# Antibody substitutions against a Rogunavirus minor capsid protein

Target, the minor capsid protein of Rogunavirus: MITATCVMTNGSFTLLNEYEFKLDPINDQVEIVSDDGFAWKLHNEFDGYYGCNDAKGKHVSFLVYE

Starting antibody Fv, with VH and VL each numbered sequentially: VH: QVQLVQSGAEVKKPGASVKVSCKASGYTFKTNLLGWFRQAPGQGLEWIGDIITSSGAANYNEIFKGKATMTADTSTNTAYMELSSLRSEDTAVYYCSRFDLEPGHAYWGQGTLVTVSS VL: DIQMTQRPDSLSASVGDRVTMSCKSSQSLYNSKKGKNFLTWYQQKPGQPPKLLIYWASTRASGVPDRFSGSGSGTDFTFTISSLQPEDIATYYCQNAKDEPATFGQGTKVEIK

Modelled complex:
């Protein structure tokens, strides 16, 4: 099980909570489920961070520790 | 002996821009998270936003979108925050802060006074 | 946004007094997955940056004297200095650490009589 810690949120995720996700190394993406049950696709940003922008331009980001 | 050293105080006229720097020295943090805050004279603290200094990804408080721009230069361990279209109500002390995932550790720069007057 | 309200705005007390102040949030700061209230207390002395004292509502940061304590849950929190010292002259802020934007109370200024 791979977990990541929320370090930036748009309200759909709770700061500092850990989330389970699956890596997609072919597409360099992950899938993660928000607190309200929706799947999000994130991309590698740098240095163990994964994230994306929402439709309003707010950024969500998650840190994977080894 | 982690230190965040900010650039010196600035005096600006309305409509100008200012760029405040925040350099980490001493031990390198394991995370790349850095936040910016301001405190107007006699007022409490306001969060401006956070930046992941390695990627440049940033989130802003809605009230500072279009006003503040955060950037970072990993080669110099320096983060920057630029304020545009300065107004007198932007007069404040501006702080950078770094924190780890464990909330018990937080480090603050010494603050940068930005004064906006005619 | 989560609004933070502190009371009183200021207080004056003698060295050795027990000092308390309150912080209320407009929404619960309880994080059920962590079992913690995500409320932080800072001390700010004149001319200095904020200093972290208490996190998770009641956990003292490393190196913080044990005369400083925090309690409360949900939306209602209390910060206490059990025996006020001259070096405790400062403004104390609570901060919402549960959600963005990070929001702060307006502060409680503590002075010595």
């Amino acid at each position: 099980m791979i977990t990541a810690t929320c370090v930036m949120t748009n309200g759909s995720f709770t700061l500092l909570n850990e989330y389970e996700f699956k890596l997609d190394p072919i597409n360099d993406q992950v899938e993660i489920v928000s607190d309200d049950g929706f799947a999000w696709k994130l991309h590698n940003e740098f240095d163990g961070y994964y994230g994306c922008n929402d439709a309003k331009g707010k950024h969500v980001s998650f840190l994977v520790y080894e | 002996q982690v230190q965040l050293v900010q650039s010196g105080a600035e005096v600006k006229k309305p409509g100008a821009s200012v760029k405040v720097s925040c350099k980490a020295s001493g031990y390198t943090f394991k995370t790349n998270l850095l936040g910016w805050f301001r405190q107007a004279p006699g007022q409490g603290l306001e969060w401006i936003g956070d930046i992941i200094t390695s990627s440049g990804a940033a989130n802003y408080n809605e009230i500072f979108k279009g006003k503040a721009t955060m950037t970072a230069d990993t080669s110099t361990n320096t983060a920057y925050m630029e304020l545009s279209s300065l107004r007198s109500e932007d007069t404040a002390v501006y702080y950078c802060s770094r924190f780890d995932l464990e909330p018990g550790h937080a480090y603050w720069g010494q603050g940068t006074l930005v004064t906006v007057s005619s | 946004d989560i609004q933070m309200t502190q009371r009183p705005d200021s207080l004056s007390a003698s060295v050795g007094d027990r000092v308390t102040m309150s912080c209320k949030s407009s929404q619960s700061l309880y994080n059920s997955k962590k079992g913690k209230n995500f409320l932080t207390w800072y001390q700010q002395k004149p001319g200095q940056p904020p200093k972290l004292l208490i996190y998770w509502a009641s956990t003292r940061a490393s190196g913080v004297p044990d005369r400083f304590s925090g309690s409360g849950s949900g939306t209602d929190f209390t910060f206490t200095i059990s025996s006020l010292q001259p070096e405790d002259i400062a403004t104390y802020y609570c901060q919402n650490a549960k959600d963005e934007p990070a929001t702060f109370g307006q502060g409680t200024k503590v002075e010595i009589k």

All structures and binding effects described here are computed predictions, not measurements.

## Mutant 1: VH D50L

What happens when leucine replaces the aspartate at VH 50, in CDR-H2?

Result: The substitution is expected to help. VH D50 only grazes target M8, whereas leucine rests against it. Methionine offers a greasy surface, which probably suits a hydrocarbon side chain better than a charged group that prefers water. Elsewhere, VL E100 gains a hydrogen bond to the backbone of target T9. This mutant becomes the best design so far.

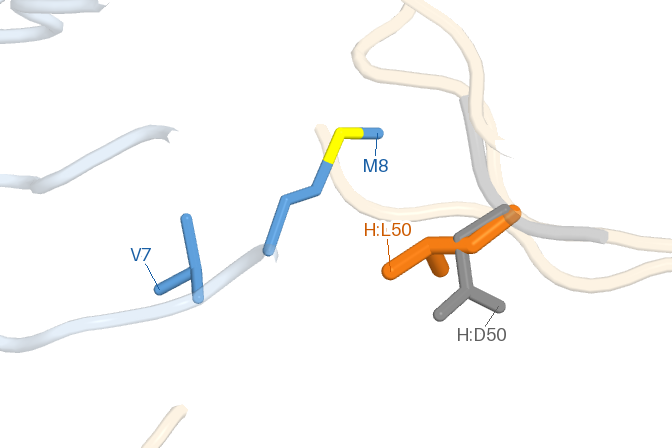
VH D50L near target V7 and M8, with the old side chain in gray, the new one in orange and target residues in blue. Dashes in these pictures mark polar contacts in a single prediction; the text goes by what most predictions agree on, which may be fewer bonds.

## Mutant 2: VH L33I and VL E100S

How does the design respond to isoleucine at VH 33 in CDR-H1 together with serine at VL 100 in CDR-L3?

Result: It ranks far worse than the best design so far. VH L33 normally lies against target V7, while VL E100 touches target T9 and hydrogen bonds to its backbone. The mutant cannot be placed reliably on the target, so its contacts are unknown. Isoleucine branches closer to the backbone than leucine, and serine has much less reach than glutamate. Either could matter, and neither is kept.

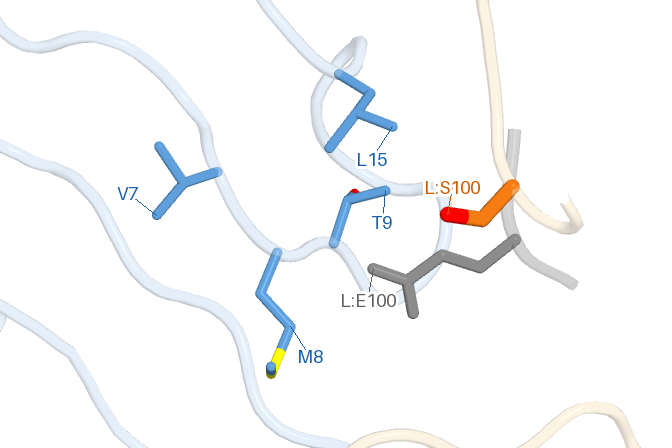
VL E100S, shown with target V7, M8, T9 and L15.

## Mutant 3: VH S54R, S55G and A58P with VL E100Y

What do three substitutions in CDR-H2 and a tyrosine in CDR-L3 do together?

Result: This mutant is expected to be a much weaker binder, and it is set aside. Before the change, VH S54 sits against target D47, VH S55 brushes target E45, VH A58 is marginally in touch with target M8 and H59, and VL E100 bonds to the target T9 backbone. No dependable complex emerges afterward. Glycine and proline could reshape the loop, and arginine and tyrosine add bulk, but their effects cannot be separated.

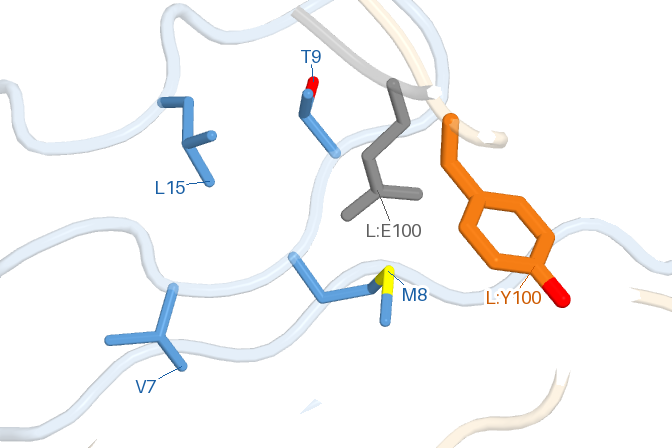
VL E100Y, shown with target V7, M8, T9 and L15.

## Mutant 4: VL K33Q

How does neutral glutamine compare with lysine at VL 33, in CDR-L1?

Result: Glutamine ranks better and is carried forward. In the best design so far, the lysine lies along target N17 and hydrogen bonds to the backbone of target E18. Glutamine preserves both interactions and also settles against E18. Its amide plausibly fits this polar stretch of strand more closely. The improvement comes even though VH L101 loses contact with target Y65 and VL K34 loses its hydrogen bond to the target L16 backbone.

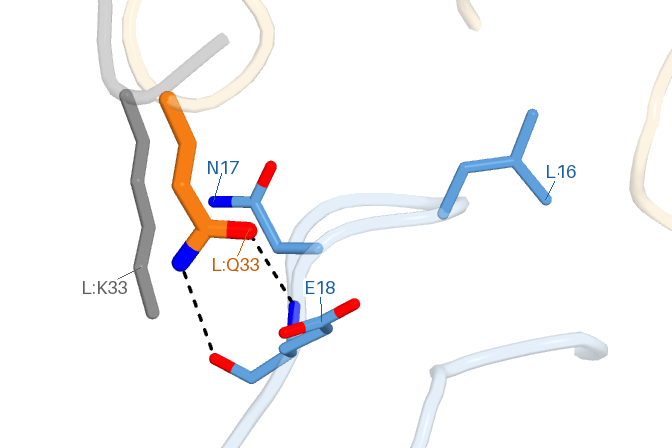
VL K33Q beside target L16, N17 and E18.

## Mutant 5: VH N59Y

What is the effect of tyrosine in place of asparagine at VH 59, in CDR-H2?

Result: The substitution is expected to hurt badly. VH N59 nestles against target M8 and H59 and hydrogen bonds to the backbones of target T9 and H59. Its compact amide can both donate and accept hydrogen bonds. A large ring is unlikely to reproduce that geometry, although the mutant's placement is too uncertain to show what happens. Asparagine stays.

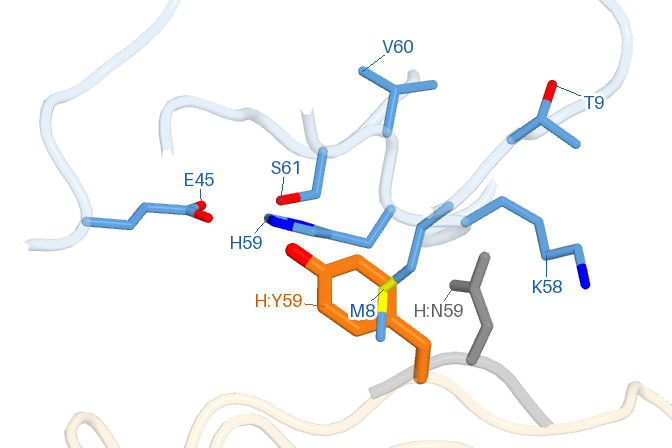
VH N59Y, laid onto the earlier design's pose, with target M8, T9, E45, K58, H59, V60 and S61.

## Mutant 6: VL Q33N

What follows from shortening the amide side chain at VL 33 by one carbon?

Result: Asparagine ranks worse, so glutamine remains. The shorter residue still touches target N17, but it neither rests against target E18 nor bonds to its backbone. Since the end group is the same, reach is the likely difference. VH L101 regains its contact with target Y65, which apparently does not compensate.

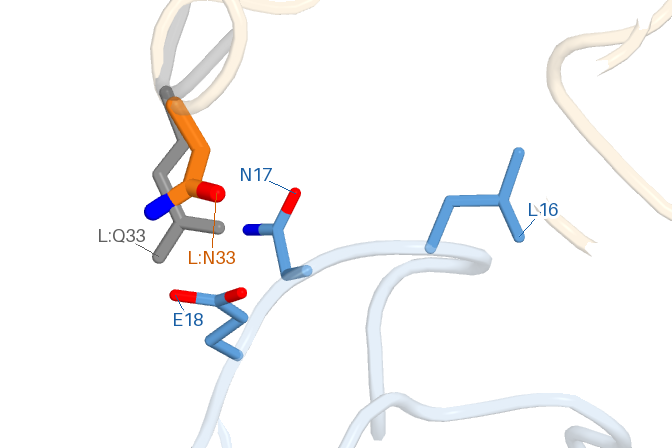
VL Q33N beside target L16, N17 and E18.

## Mutant 7: VH L33R and L50Y with VL K98L and D99Y

How does the antibody fare with two leucines replaced in VH and two charged residues replaced in CDR-L3?

Result: A much weaker binder is expected, and none of the substitutions is retained. VH L33 and L50 had covered target V7 and M8, respectively. The VL pair had only glancing contacts, K98 with target T14 and L15, and D99 with target T9 and L15. The mutant has no trustworthy position on the target. Charge and bulk beside hydrophobic V7 and M8 are a plausible cause, but the VL substitutions may also contribute.

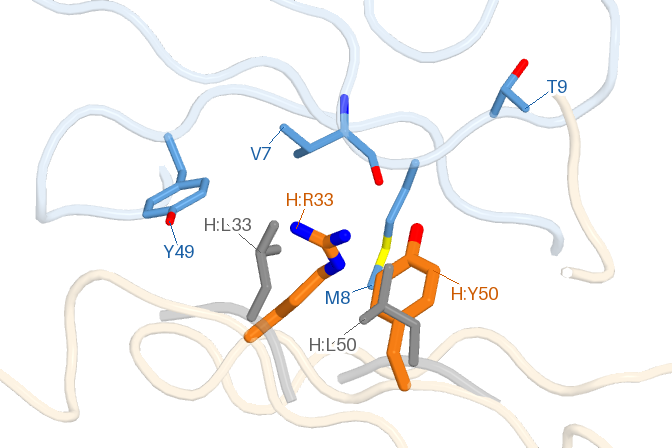
VH L33R and L50Y, laid onto the earlier design's pose, with target V7, M8, T9 and Y49.

## Mutant 8: VL F38V

What happens when valine takes the place of the aromatic ring at VL 38, in CDR-L1?

Result: This is expected to help, giving a new best design so far. VL F38 leans on target L16, which the smaller valine hardly reaches, so the local contact does not explain the gain. Elsewhere, VL N31 forms a hydrogen bond to the target L15 backbone and VH L101 meets target Y65 again. The smaller residue may let the surrounding loops settle differently.

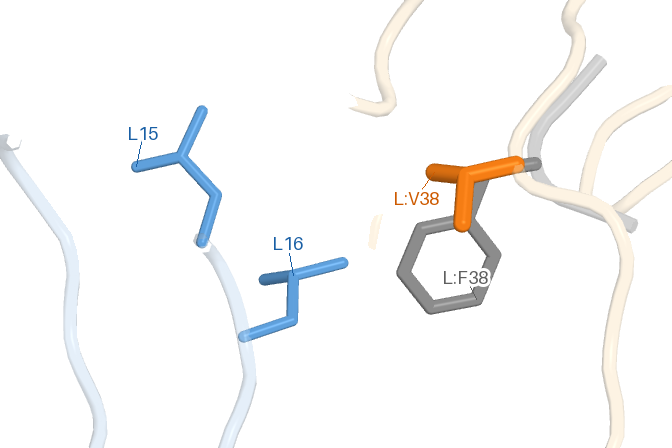
VL F38V near target L15 and L16.

## Mutant 9: VH L34I and I52L with VL G35K and V38F

What comes of exchanging leucine and isoleucine at two VH positions, adding lysine at VL 35 and restoring phenylalanine at VL 38?

Result: The combination ranks better, and all four substitutions are carried forward. At VH 52, in CDR-H2, isoleucine touches target M8 and Y49, while leucine touches target E45 and Y49. VL F38 again leans on target L16. VH 34 and VL 35 have no lasting contact with the target before or after.

The neighbors also shift. VH S54 gains a hydrogen bond to the target E45 backbone, VH S55 closes against E45, and VH L33 extends its contact to target M8. In exchange, VH L50 lets go of M8 and VL N31 loses its bond to the target L15 backbone. A closer fit of CDR-H2 around E45 may explain the gain, but no single substitution can take the credit.

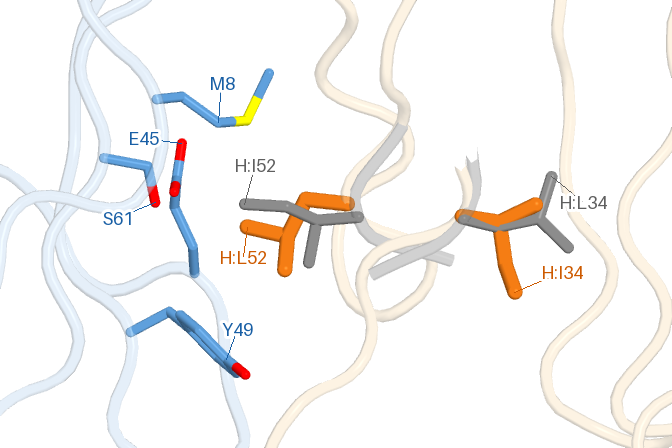
VH I52L and L34I, shown with target M8, E45, Y49 and S61.

## Mutant 10: VH F29Y and VL A102P

What do an added hydroxyl at VH 29 in CDR-H1 and a proline at VL 102 in CDR-L3 do?

Result: The mutant is expected to be a stronger binder and becomes the best design so far. Neither position holds a steady contact with the target, before or after. However, VH K30, next to the new tyrosine, now forms a salt bridge with target D47. The effect is probably indirect, perhaps through loop shape or stiffness, and it could come from either substitution or both.

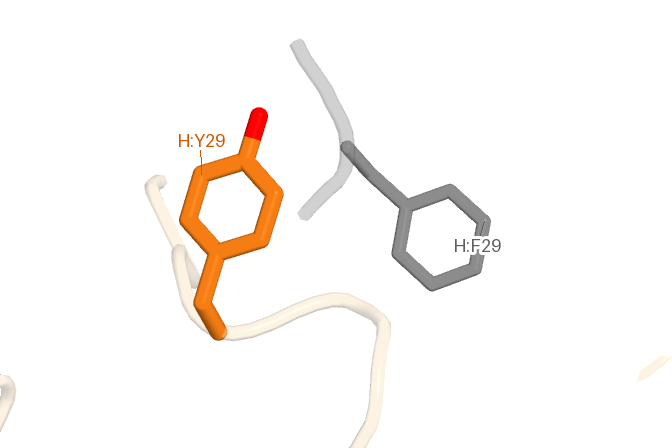
VH F29Y, with the old binder laid onto the new pose and no target residue close enough to be drawn.

## Mutant 11: VH L33Y

How does tyrosine compare with leucine at VH 33?

Result: It ranks far worse, and leucine is retained. VH L33 covers target V7 and M8, whereas tyrosine leaves both and meets target Y49. VH N59 also loses M8, and VH F99 in CDR-H3 loses V7 and target L16, although VH L50 regains M8. The ring seems a poor match for the space over V7 and M8, disturbing the hydrophobic contacts around it.

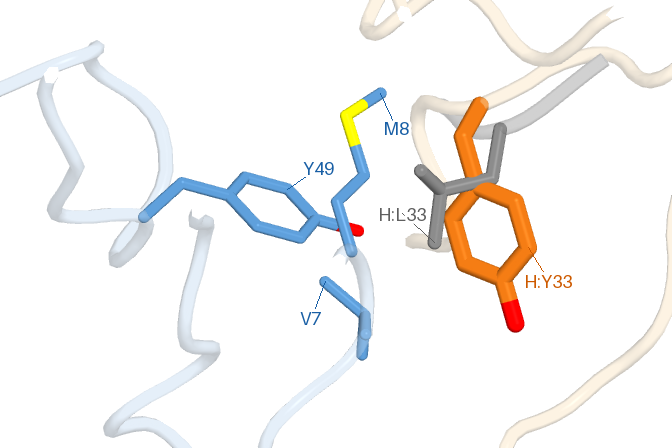
VH L33Y, shown with target V7, M8 and Y49.

## Mutant 12: VH L52M

What changes when unbranched methionine replaces leucine at VH 52?

Result: The substitution is expected to hurt considerably and is dropped. Methionine keeps the contact with target Y49 but trades target E45 for M8, the pattern isoleucine had. VH S54 loses both its hydrogen bond to the E45 backbone and its contact with target D47, and VH N32 comes away from Y49. Both side chains are hydrophobic, which suggests that leucine's particular shape helps hold CDR-H2 in place.

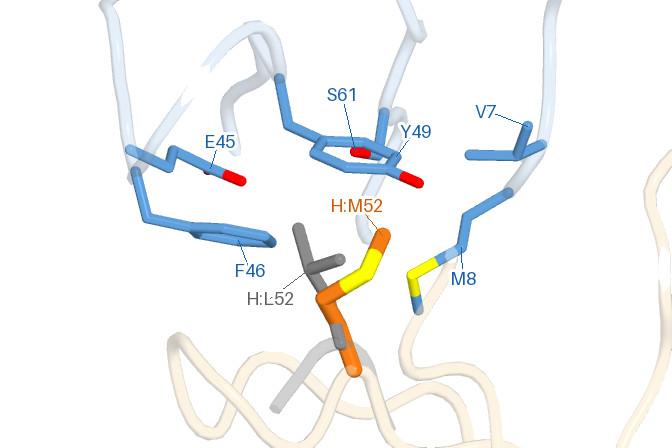
VH L52M among target V7, M8, E45, F46, Y49 and S61.

## Mutant 13: VH N59F

What does phenylalanine, a ring without tyrosine's hydroxyl, do at VH 59?

Result: The mutant is expected to be a far weaker binder, so asparagine stays. As with tyrosine, no credible arrangement of the complex is found. Phenylalanine's side chain cannot replace asparagine's hydrogen bonding to the backbones of target T9 and H59, and it may crowd target M8. Both aromatic results suggest that this position needs a small polar residue.

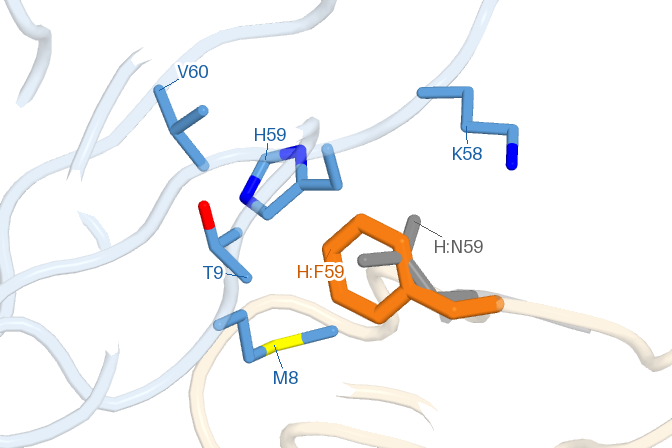
VH N59F, laid onto the earlier design's pose, with target M8, T9, K58, H59 and V60.

## Mutant 14: VL Q33H

How does histidine perform in place of glutamine at VL 33?

Result: Histidine ranks much worse and is not kept. Like asparagine, it stays against target N17 but gives up both the contact with target E18 and the hydrogen bond to its backbone. Lysine and glutamine both make that bond, so a long, flexible polar side chain appears to reach the backbone where a short amide or rigid ring does not.

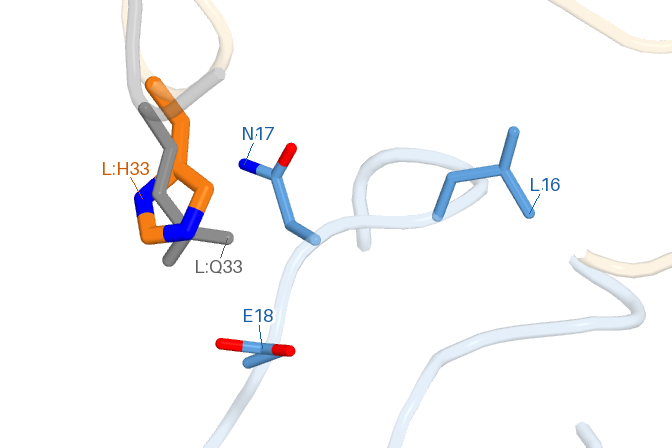
VL Q33H beside target L16, N17 and E18.

## Mutant 15: VH N32D and S55N

What is the effect of aspartate at VH 32 in CDR-H1 combined with asparagine at VH 55 in CDR-H2?

Result: The pair is expected to hurt greatly, and the best design so far is unchanged. VH N32 rests on target Y49, but aspartate makes no steady contact, and VH T31 meets Y49 instead. At VH 55, serine's contact with target E45 gives way to a hydrogen bond from asparagine. Target D47 loses both its salt bridge with VH K30 and its contact with VH S54. Added negative charge may be unwelcome near this acidic region, though either substitution could be responsible.

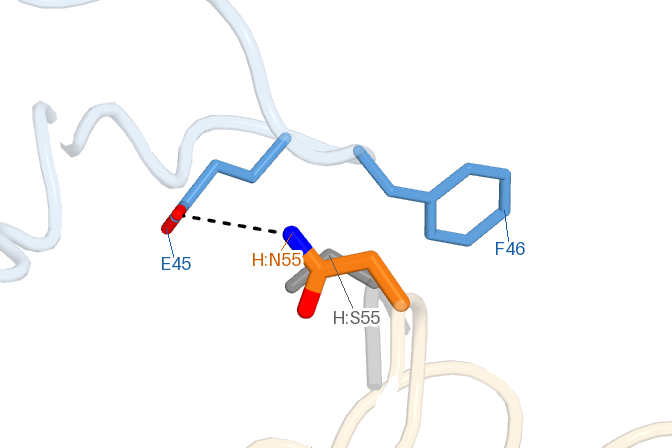
VH S55N near target E45 and F46.

## Mutant 16: VH S55N

What does asparagine at VH 55 do on its own?

Result: It ranks worse, so serine remains. Asparagine keeps the contact with target E45 and adds a hydrogen bond to it, while VH L33 picks up target Y49. However, VH S54 comes away from target F46 and D47. The larger side chain may displace its neighbor at a cost the new bond does not repay. The drop is smaller than for mutant 15, suggesting that VH N32D adds harm in that pair.

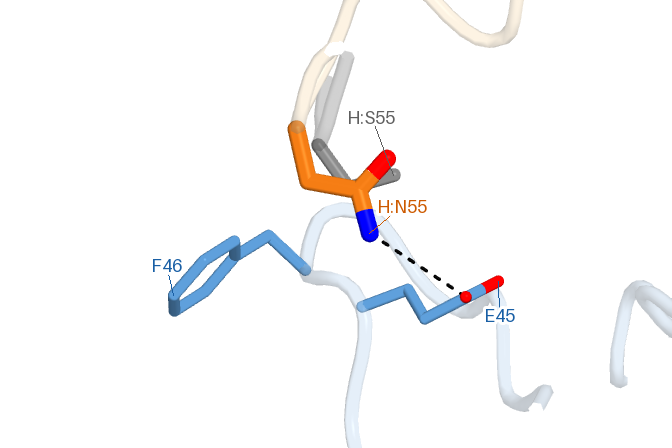
VH S55N as a single substitution, with target E45 and F46.

## Mutant 17: VH A57P and VL K34Y

How does proline at VH 57 in CDR-H2 work alongside tyrosine at VL 34 in CDR-L1?

Result: A much weaker binder is expected, and neither substitution is kept. Proline touches target H59, as alanine does, but VH S54 loses its hydrogen bond to the target E45 backbone and its contact with target D47. VL K34 had a salt bridge with target E18, whereas tyrosine lies against target L16 and bonds to its backbone. Proline may distort CDR-H2 and the lost charge pair may matter, but their shares are unknown.

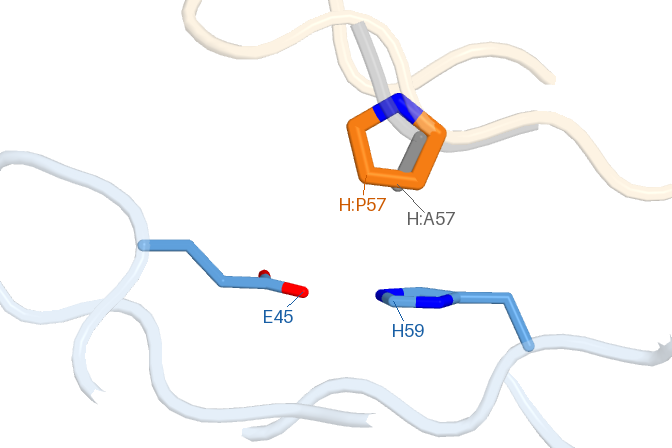
VH A57P, shown with target E45 and H59.

## The best design overall

Mutant 10 is the best design. It ranks far better than the start, and its interface is predicted with confidence. It carries VH F29Y, L34I, D50L and I52L, with VL K33Q, G35K and A102P.

Final sequence: VH: QVQLVQSGAEVKKPGASVKVSCKASGYTYKTNLIGWFRQAPGQGLEWIGLILTSSGAANYNEIFKGKATMTADTSTNTAYMELSSLRSEDTAVYYCSRFDLEPGHAYWGQGTLVTVSS VL: DIQMTQRPDSLSASVGDRVTMSCKSSQSLYNSQKKKNFLTWYQQKPGQPPKLLIYWASTRASGVPDRFSGSGSGTDFTFTISSLQPEDIATYYCQNAKDEPPTFGQGTKVEIK

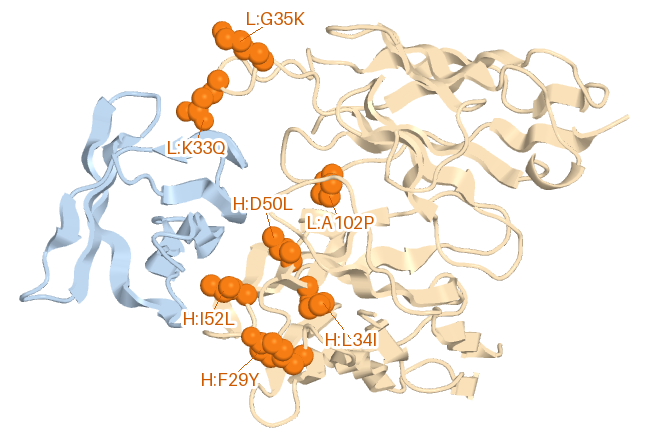
The whole final complex, with the target in pale blue, the binder in pale orange and the side chains that differ from the start as orange spheres.

## What this target wants from a binder

The predictions favor hydrophobic cover for the target's strand residues. VH L33 lies over V7 and M8, VH F99 over V7 and L16, and VH L101 over T5, V7 and L63. Leucine is preferred to aspartate at VH 50 and to methionine at VH 52, where it meets target E45 and Y49. VL F38 covers target L16, although valine ranks better there in an earlier background.

They also favor polar side chains of the right length to meet the target's backbone: VH N59 at T9 and H59, VL Q33 at E18, and VH S54 at E45, with a small serine beside it at VH 55. VL E100 bonds to T9 as well, though its role is never isolated. Lysines at VH 30 and VL 34 pair with the acidic target residues D47 and E18.

The predictions disfavor aromatic rings at VH 33 and 59, asparagine or histidine at VL 33, and probably negative charge at VH 32. Above all, they favor keeping these existing contacts intact, since a new contact often fails to make up for the ones it displaces.